Changing a minibinder against a Paenibacillus FabZ family protein

The starting design was an 81-residue minibinder that laid a strand, a helix and its tail against a 3-hydroxyacyl-ACP dehydratase of the FabZ family, from Paenibacillus.

The target: MHIVESPKLHILEKTPQEILKQAPPFLFIDRVLRFDGKELECVKHLAYNEPYFAGHFPGEPIVPGVLMIEMAAQASMLLSIALEGSEITEPRIGYLVRTQDFRFYNPGRPGDSLHILVQMKERVGHYHTTKAVLINGQTGAKLGKGELTFFLPEGLG

The starting binder: GDDDDVEVEVLEPPRESVTLLSDDGKTKIYKVKVEAKYKISGEEIDADIEFEFEVPADAVGIVLEEVQLAFELFDDNGGKI

Here is the predicted structure of the unmutated complex.
Amino acid sequence: MHIVESPKLHILEKTPQEILKQAPPFLFIDRVLRFDGKELECVKHLAYNEPYFAGHFPGEPIVPGVLMIEMAAQASMLLSIALEGSEITEPRIGYLVRTQDFRFYNPGRPGDSLHILVQMKERVGHYHTTKAVLINGQTGAKLGKGELTFFLPEGLG
Amino acid sequence: GDDDDVEVEVLEPPRESVTLLSDDGKTKIYKVKVEAKYKISGEEIDADIEFEFEVPADAVGIVLEEVQLAFELFDDNGGKI
């Protein structure tokens, strides 16, 4: 006498484009690779033809650090949605208001796959802080690490 | 449900600063900081984006370009993601 509810949104069954408010060319995250209920891992593949490599820098293409921060921010929003665990009827908007202790160690270059690992550190009212690490998926080298704080006006609070 | 549902007002426009943290003759490490003040859905928010990066010692132009990109990204979007 009971109705079995349909499966809810599973973060691994959707593309980042189906989940995030950003669209190409500002949508960087290509795929969610893993979510274990605590940590989310996703990937951004670095192609030779990405437009910022021509200017950053001529003869030595490397990913701008600020774009790696944006990649971490997009990964953090995917994490927030995955932790919600409910069906999402429309994308949510968060505002990146702080980064703390962000540091870049090794450059990202065309041909690399950047794996971005994020965990929720804390939630205080409408403010959510995540921890992010960016690594080279082929070599394991750390490219960057830091914390990001978001303001979520209509929140996951 | 779109971005237009949230009111954002710039109270203090983005300001950038760059600090040289170290220079060992081969590489330099810089700290970049961008500060601003916004009002988002009625709440006043002090925004503070900061990061460190290292460059070859002769790459001053690289530092200026990273600061400019951070300033433009933060200014144009108000921190929206």
């Amino acid at each position: 006498m009971h109705i079995v509810e349909s499966p809810k949104l599973h973060i691994l069954e959707k593309t980042p484009q189906e989940i995030l408010k950003q669209a190409p060319p500002f949508l960087f995250i290509d795929r969610v690779l893993r979510f274990d209920g605590k940590e989310l891992e996703c990937v951004k593949h670095l192609a030779y033809n990405e437009p910022y490599f021509a200017g950053h820098f001529p003869g030595e293409p490397i990913v701008p650090g600020v774009l790696m921060i944006e990649m971490a921010a997009q990964a953090s929003m995917l994490l927030s949605i995955a932790l919600e665990g409910s069906e999402i009827t429309e994308p949510r908007i968060g505002y990146l208001v702080r980064t703390q202790d962000f540091r870049f160690y090794n450059p990202g270059r065309p041909g690399d796959s950047l794996h971005i690992l994020v965990q929720m550190k804390e939630r205080v009212g409408h403010y959510h802080t995540t921890k992010a690490v960016l690594i080279n998926g082929q070599t394991g080298a750390k490219l960057g690490k830091g914390e990001l704080t978001f303001f979520l006006p209509e929140g996951l609070g | 449900g779109d971005d237009d549902d949230v009111e954002v007002e710039v109270l203090e426009p983005p300001r950038e600063s760059v600090t040289l943290l170290s220079d060992d003759g081969k590489t330099k490490i810089y700290k970049v900081k961008v500060e601003a003040k916004y009002k988002i859905s009625g709440e006043e928010i002090d925004a503070d984006i900061e990061f460190e990066f290292e460059v070859p010692a002769d790459a001053v132009g690289i530092v200026l370009e990273e600061v400019q990109l951070a300033f433009e990204l933060f200014d144009d979007n108000g921190g929206k993601i």

The binder's fourth strand made backbone hydrogen bonds with target V97, T99, F102 and F104. Its helix rested on target F57, P64 and V66, and its tail paired with target G94 and L96. Every structure and outcome here was computed, and nothing was measured. Each step changed the best binder so far, which I will call the baseline.

Step 1. We begin with D2N/S41A/D48E. D2 had no steady contact, S41 grazed target P153, and the backbone of D48 paired with target V97 and T99. The variant probably bound more strongly, by prediction, and became the baseline. E48 kept the pairing and added a salt bridge to target R98, while N2 and A41 made only glancing contacts. Glutamate's longer reach may have helped, though it was not tested alone.

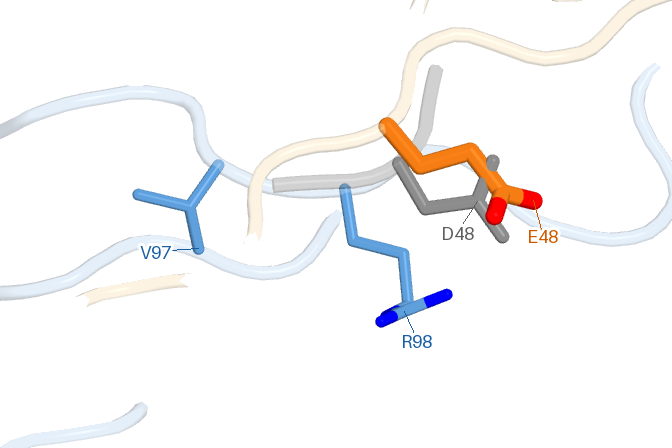
D48E beside target V97 and R98, with the old side chain gray, the new one orange and target residues blue. Only one of the repeated predictions is pictured each time, with dashes for its possible hydrogen bonds; only those that persist from model to model count as bonds in the text.

Step 2. Next came A47V/G61W, where A47 had rested on target V97 and G61 had brushed target F57. Following these changes, the target was predicted to be bound far worse than by the baseline. No reliable pose emerged, so contacts could not explain the loss.

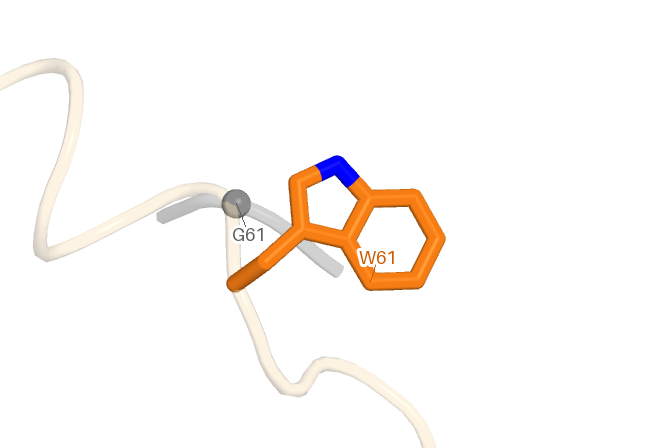
G61W, with the variant laid onto the earlier design's pose and no target residue close enough to draw.

Step 3. In E54P/G61W/G79L, the old E54 and G61 lightly touched target F104 and F57, and G79 paired with target L96. Predicted association was strongly disfavored relative to the baseline. The binder could not be placed with confidence. Proline lacks a backbone NH and may have disturbed the fourth strand.

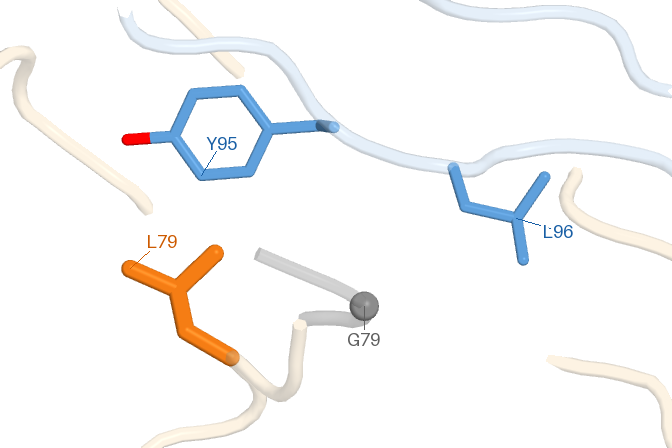
G79L near target Y95 and L96, with the variant laid onto the earlier design's pose.

Step 4. S17K/E54P replaced a serine with no steady contact and the glutamate that grazed target F104. In predicted binding, this made the binder far inferior to the baseline. Again there was no trustworthy pose, and suspicion fell on the proline shared with step 3.

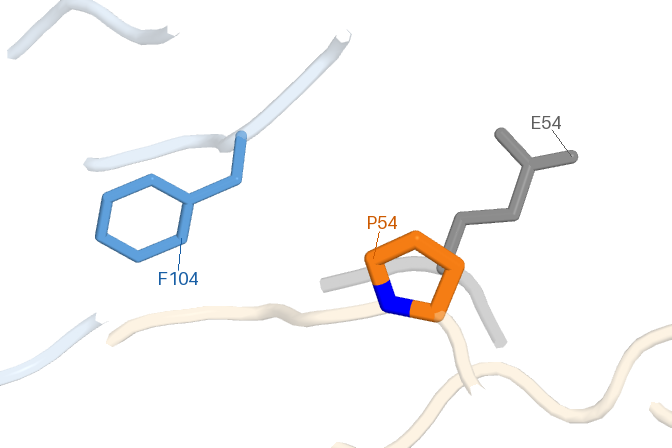
E54P beside target F104.

Step 5. Before A41L/I49V/L69M, A41 skimmed target F151 and P153, I49 lay on target L96, and L69 on target P64 and V66. Built into the baseline, these changes loosened modelled binding. L41 packed more fully, V49 added target T99, and M69 traded target V66 for H56. Binder E66 lost its hydrogen bond to the backbone of target V66, so the helix perhaps sat less well.

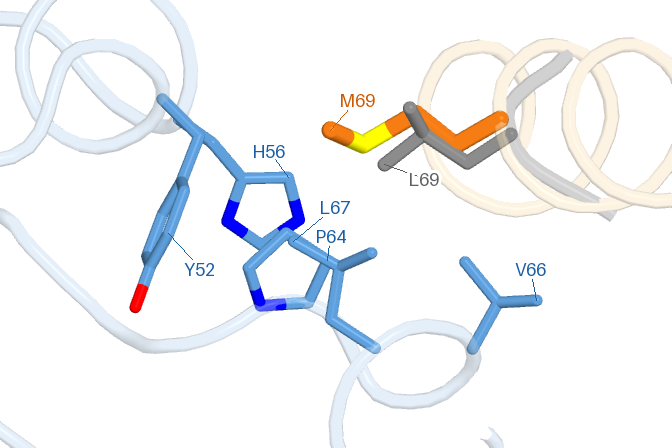
L69M among target H56, P64, V66 and L67.

Step 6. D3T/E50M changed D3, which had no steady partner, and E50, which made a backbone hydrogen bond to target T99. The prediction was impaired binding. T3 stayed free and M50 kept the bond, so the contacts offered no explanation.

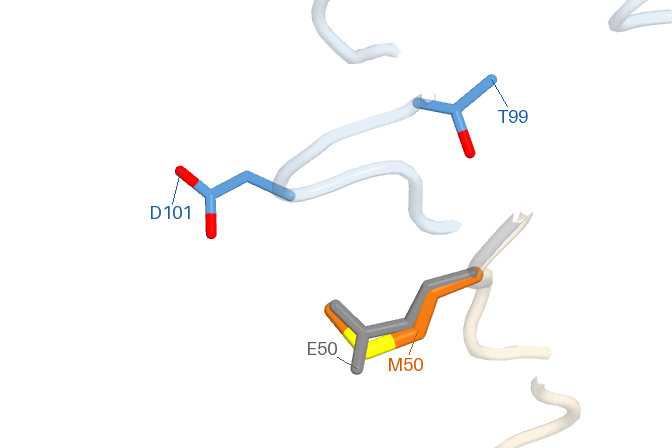
E50M beside target T99 and D101.

Step 7. Now take I40V/D46F/E52L. I40 sat against target Y95 and F151, D46 grazed target V97 and R98, and E52 paired with target F102 and F104 while forming a salt bridge with R103. The variant was expected to bind far less strongly. Its pose was uncertain; a smaller side chain at 40 and the missing charge at 52 were both plausible causes.

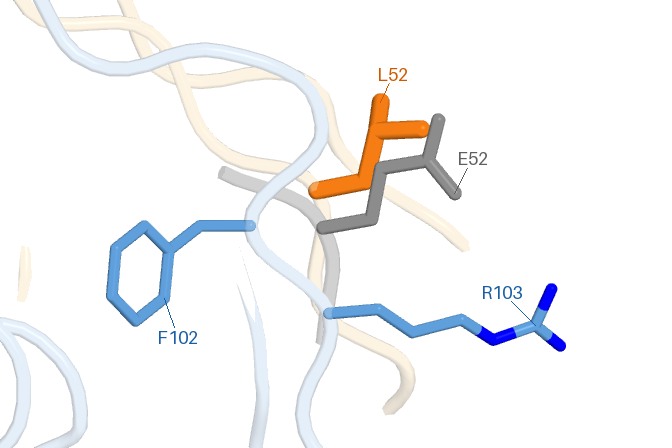
E52L beside target F102 and R103.

Step 8. In G61W/D75F/G79L, G61 had brushed target F57, D75 had no steady contact, and G79 had paired with target L96. After these changes, the target was predicted to be bound far better, and this became the baseline. W61 lay against target F57, and L79 kept its pairing while covering target Y95 and V97. F75 found no steady partner, though binder F74 now met target V66. Added hydrophobic burial was the likely benefit. G61W and G79L had also appeared in step 3, which pointed further toward the proline there.

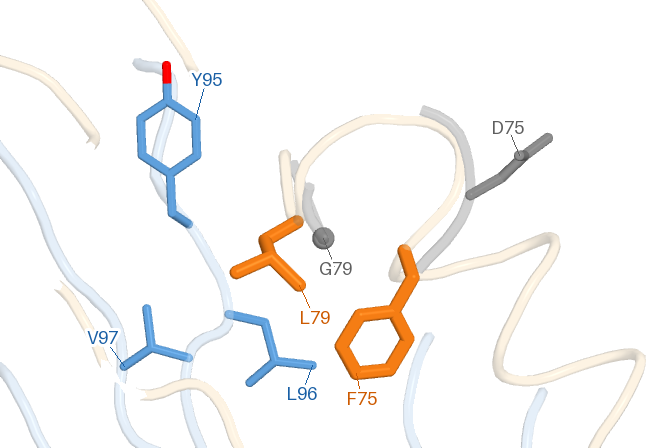
G79L and D75F, with target Y95, L96 and V97.

Step 9. E50A/F53Y/I81F followed. E50 bonded through its backbone to target T99, F53 touched target F104, and I81 paired with target G94 while nestling among A73, M77, Y95 and F150. Computed association was about on par with the baseline, which stayed. A50 and Y53 kept their contacts, and F81 kept the pairing, lost target Y95 and reached Q22, E70 and Q74. That pocket apparently had room for a ring.

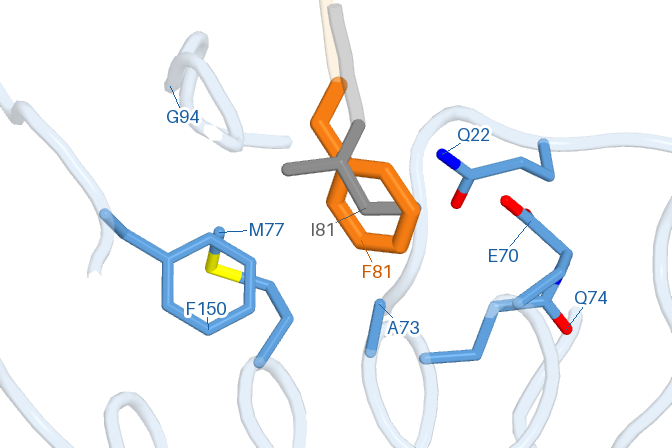
I81F among target Q22, E70, A73, Q74, M77, G94 and F150.

Step 10. Before E43D/W61L/K80I, E43 hydrogen-bonded to target Y127 and touched F151, W61 covered target F57, and K80 lay along target I93 and Y95. As modelled, the changes made the binder far inferior. D43 lost target Y127, L61 lost steady contact, and I80 only skimmed target G94. Each replacement seemed too short for its predecessor's job.

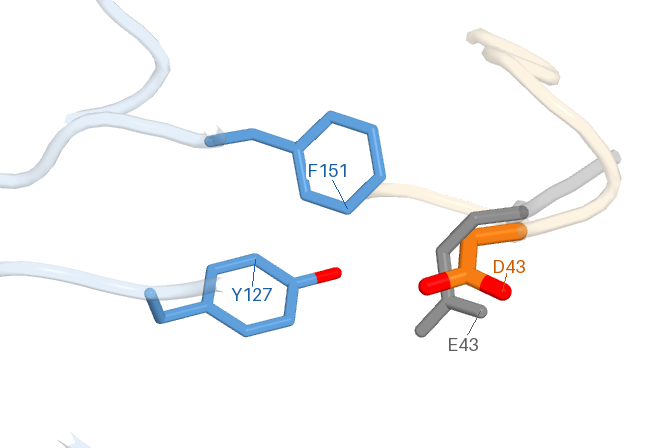
E43D beside target Y127 and F151.

Step 11. E48D/A70R/I81P altered the salt-bridge partner of target R98, an alanine on target V66, and the isoleucine in the pocket by target F150. Together they greatly loosened predicted binding. D48 lost the bridge, and P81, unable to donate a backbone hydrogen bond, lost all steady contact. R70 bonded to target H56, but binder E66 let go of target V66. Releasing the tail was probably costly.

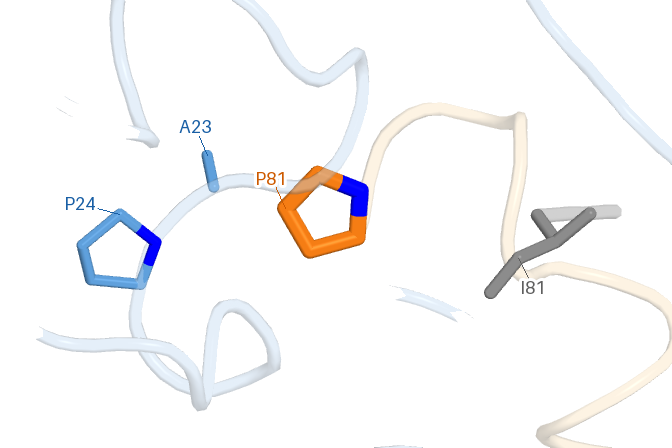
I81P with target A23 and P24, the old binder laid onto the new pose.

Step 12. For E52W/W61M/L73W, E52 had engaged target F102 and R103, W61 target F57, and L73 target F26, V66, L67 and E70. The computed result was severely impaired binding. W52 gained contacts but gave up the salt bridge, M61 hardly reached target F57, and W73 lost target L67. Extra bulk apparently could not replace those interactions.

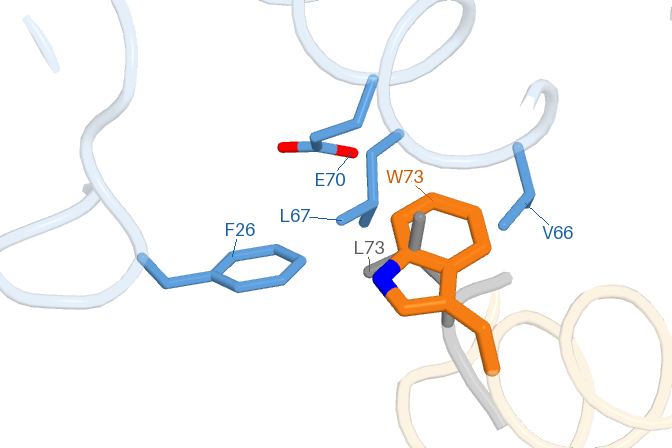
L73W among target F26, V66, L67 and E70.

Step 13. Consider E50P/E66M. E50 made its backbone bond to target T99, while E66 touched target P64 and V66 and hydrogen-bonded to the backbone of G65 and V66. The variant was predicted to bind far less strongly, with no dependable pose. Either change could have been responsible, since proline disrupts strand pairing and methionine cannot replace a carboxylate's hydrogen bonds.

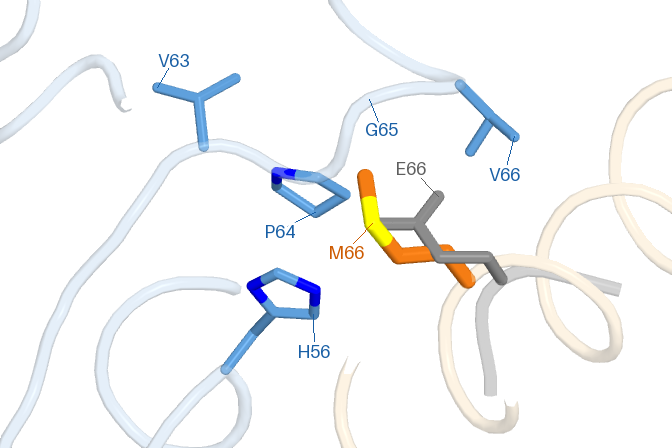
E66M near target H56, P64, G65 and V66.

Step 14. A47V/F53M changed two strand residues that rested on target V97 and F104, respectively. Afterwards the target was expected to be bound better, and this became the baseline. V47 stayed on target V97, while M53 only grazed target F104. Binder I45 and I81 gained target Y127 and L96, and binder L79 lost target V97. Valine's preference for strands may have helped, although the same change accompanied a large loss in step 2, in another context.

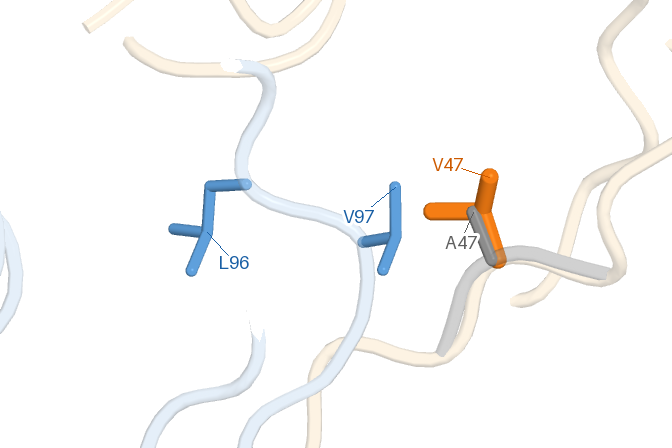
A47V beside target L96 and V97.

Step 15. In V6F/D46V, V6 had touched target Y95, and D46 had skimmed target V97. Modelled association was disfavored relative to the baseline. F6 added target P153 and E154, V46 remained marginal, and binder K80 lost target I93. Perhaps the larger ring disturbed the tail.

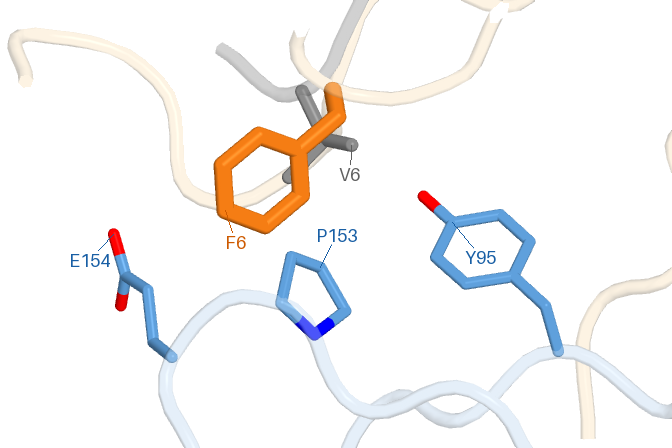
V6F beside target Y95, P153 and E154.

Step 16. Before E43D/E48D/M53L, E43 bonded to target Y127, E48 paired with target V97 and T99, and M53 grazed target F104. The changes made the binder inferior in predicted binding. D48 kept its pairing and L53 settled on target F104, but binder F51 lost target F102. As in step 10, D43 missed target Y127, suggesting that glutamate's length mattered there.

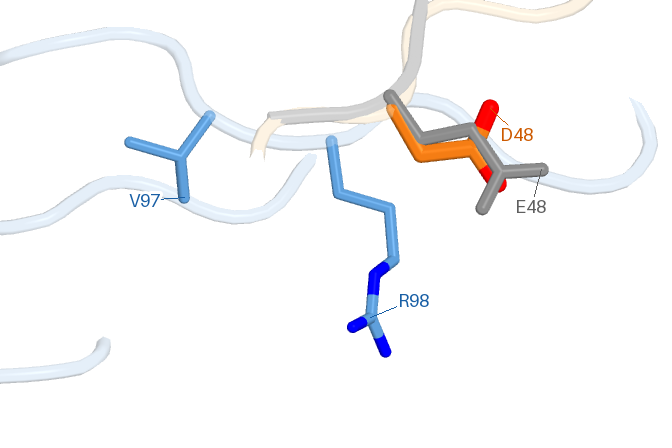
E48D beside target V97 and R98.

Step 17. With D46L/I49M/A70G, the old D46 brushed target V97, I49 lay on target L96 and R98, and A70 on target V66. Introduced into the baseline, these sharply loosened computed binding. L46 remained marginal and M49 spread further along the target strand, but G70 scarcely met target V66, and binder L69 lost target L67. Glycine may have weakened the helix and its packing.

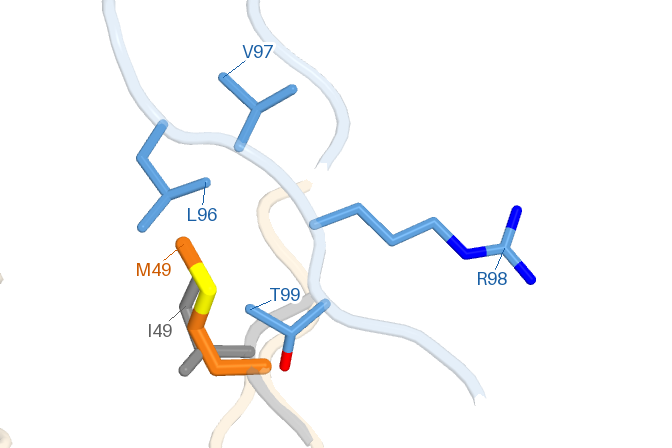
I49M along target L96, V97, R98 and T99.

Step 18. In E65K/E66K/K80R, E65 had grazed target H56 and F57, E66 had bonded to target G65 and V66, and K80 had lain on target I93 and Y95. The prediction was greatly impaired binding. R80 kept its contacts, K65 had no steady ones, and K66 turned to target H56. Lysine cannot accept hydrogen bonds from backbone NH groups, which probably contributed.

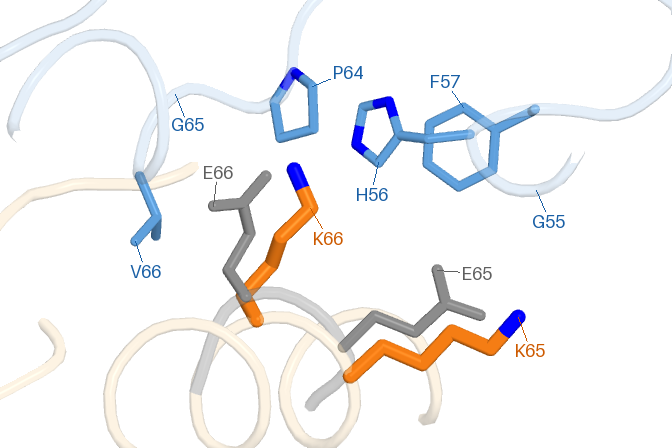
E66K and E65K near target H56, F57, P64, G65 and V66.

Step 19. D3S/L73Y replaced D3, which formed a salt bridge with target K21 and touched I93, and L73, which lay on target V66, L67 and E70. The variant was predicted to bind about as strongly, and the baseline stayed. S3 had no steady contact, and Y73 met target F26, F28 and L67. Gains and losses may have cancelled.

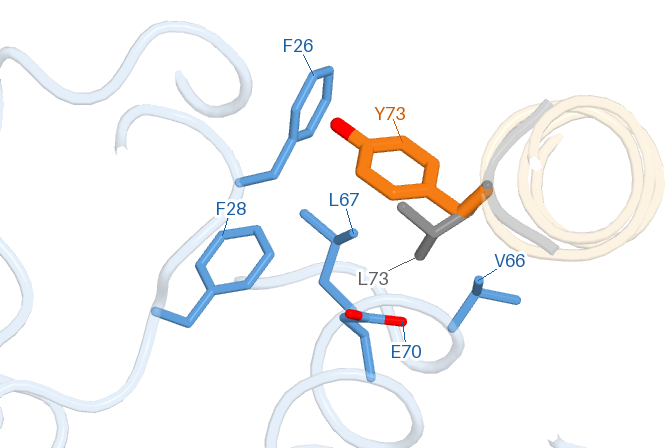
L73Y among target F26, F28, V66, L67 and E70.

The best design overall came from step 14 and was predicted to bind far better than the start. It carried D2N/S41A/A47V/D48E/F53M/G61W/D75F/G79L.

Its sequence: GNDDDVEVEVLEPPRESVTLLSDDGKTKIYKVKVEAKYKIAGEEIDVEIEFEMEVPADAVWIVLEEVQLAFELFFDNGLKI

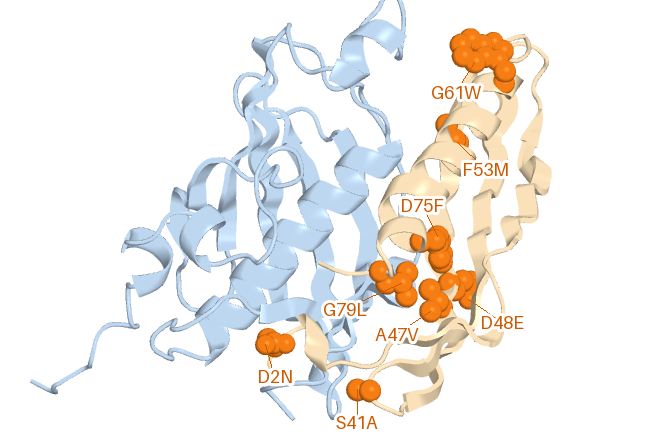
The final complex, with the target pale blue, the binder pale orange and side chains that differ from the start as orange spheres.

So what did this target want? Since changes always came in groups, each preference is an inference. The predictions favored a binder strand with backbone bonds at 48, 50 and 52 and hydrophobic side chains at 45, 47, 49 and 51. They favored glutamates at 43 for target Y127, at 52 for target R103, at 66 for the backbone of target G65 and V66, and possibly at 48.

On the binder's helix, they favored tryptophan at 61 against target F57, and a nonpolar face at 69, 70, 73 and 74 around target V66. In the tail, they favored leucine at 79, a long side chain at 80, and isoleucine or phenylalanine at 81. They argued against proline in the pairing strand or tail, glycine at 70, shortening E43, and removing the negative charge at 52 or 66.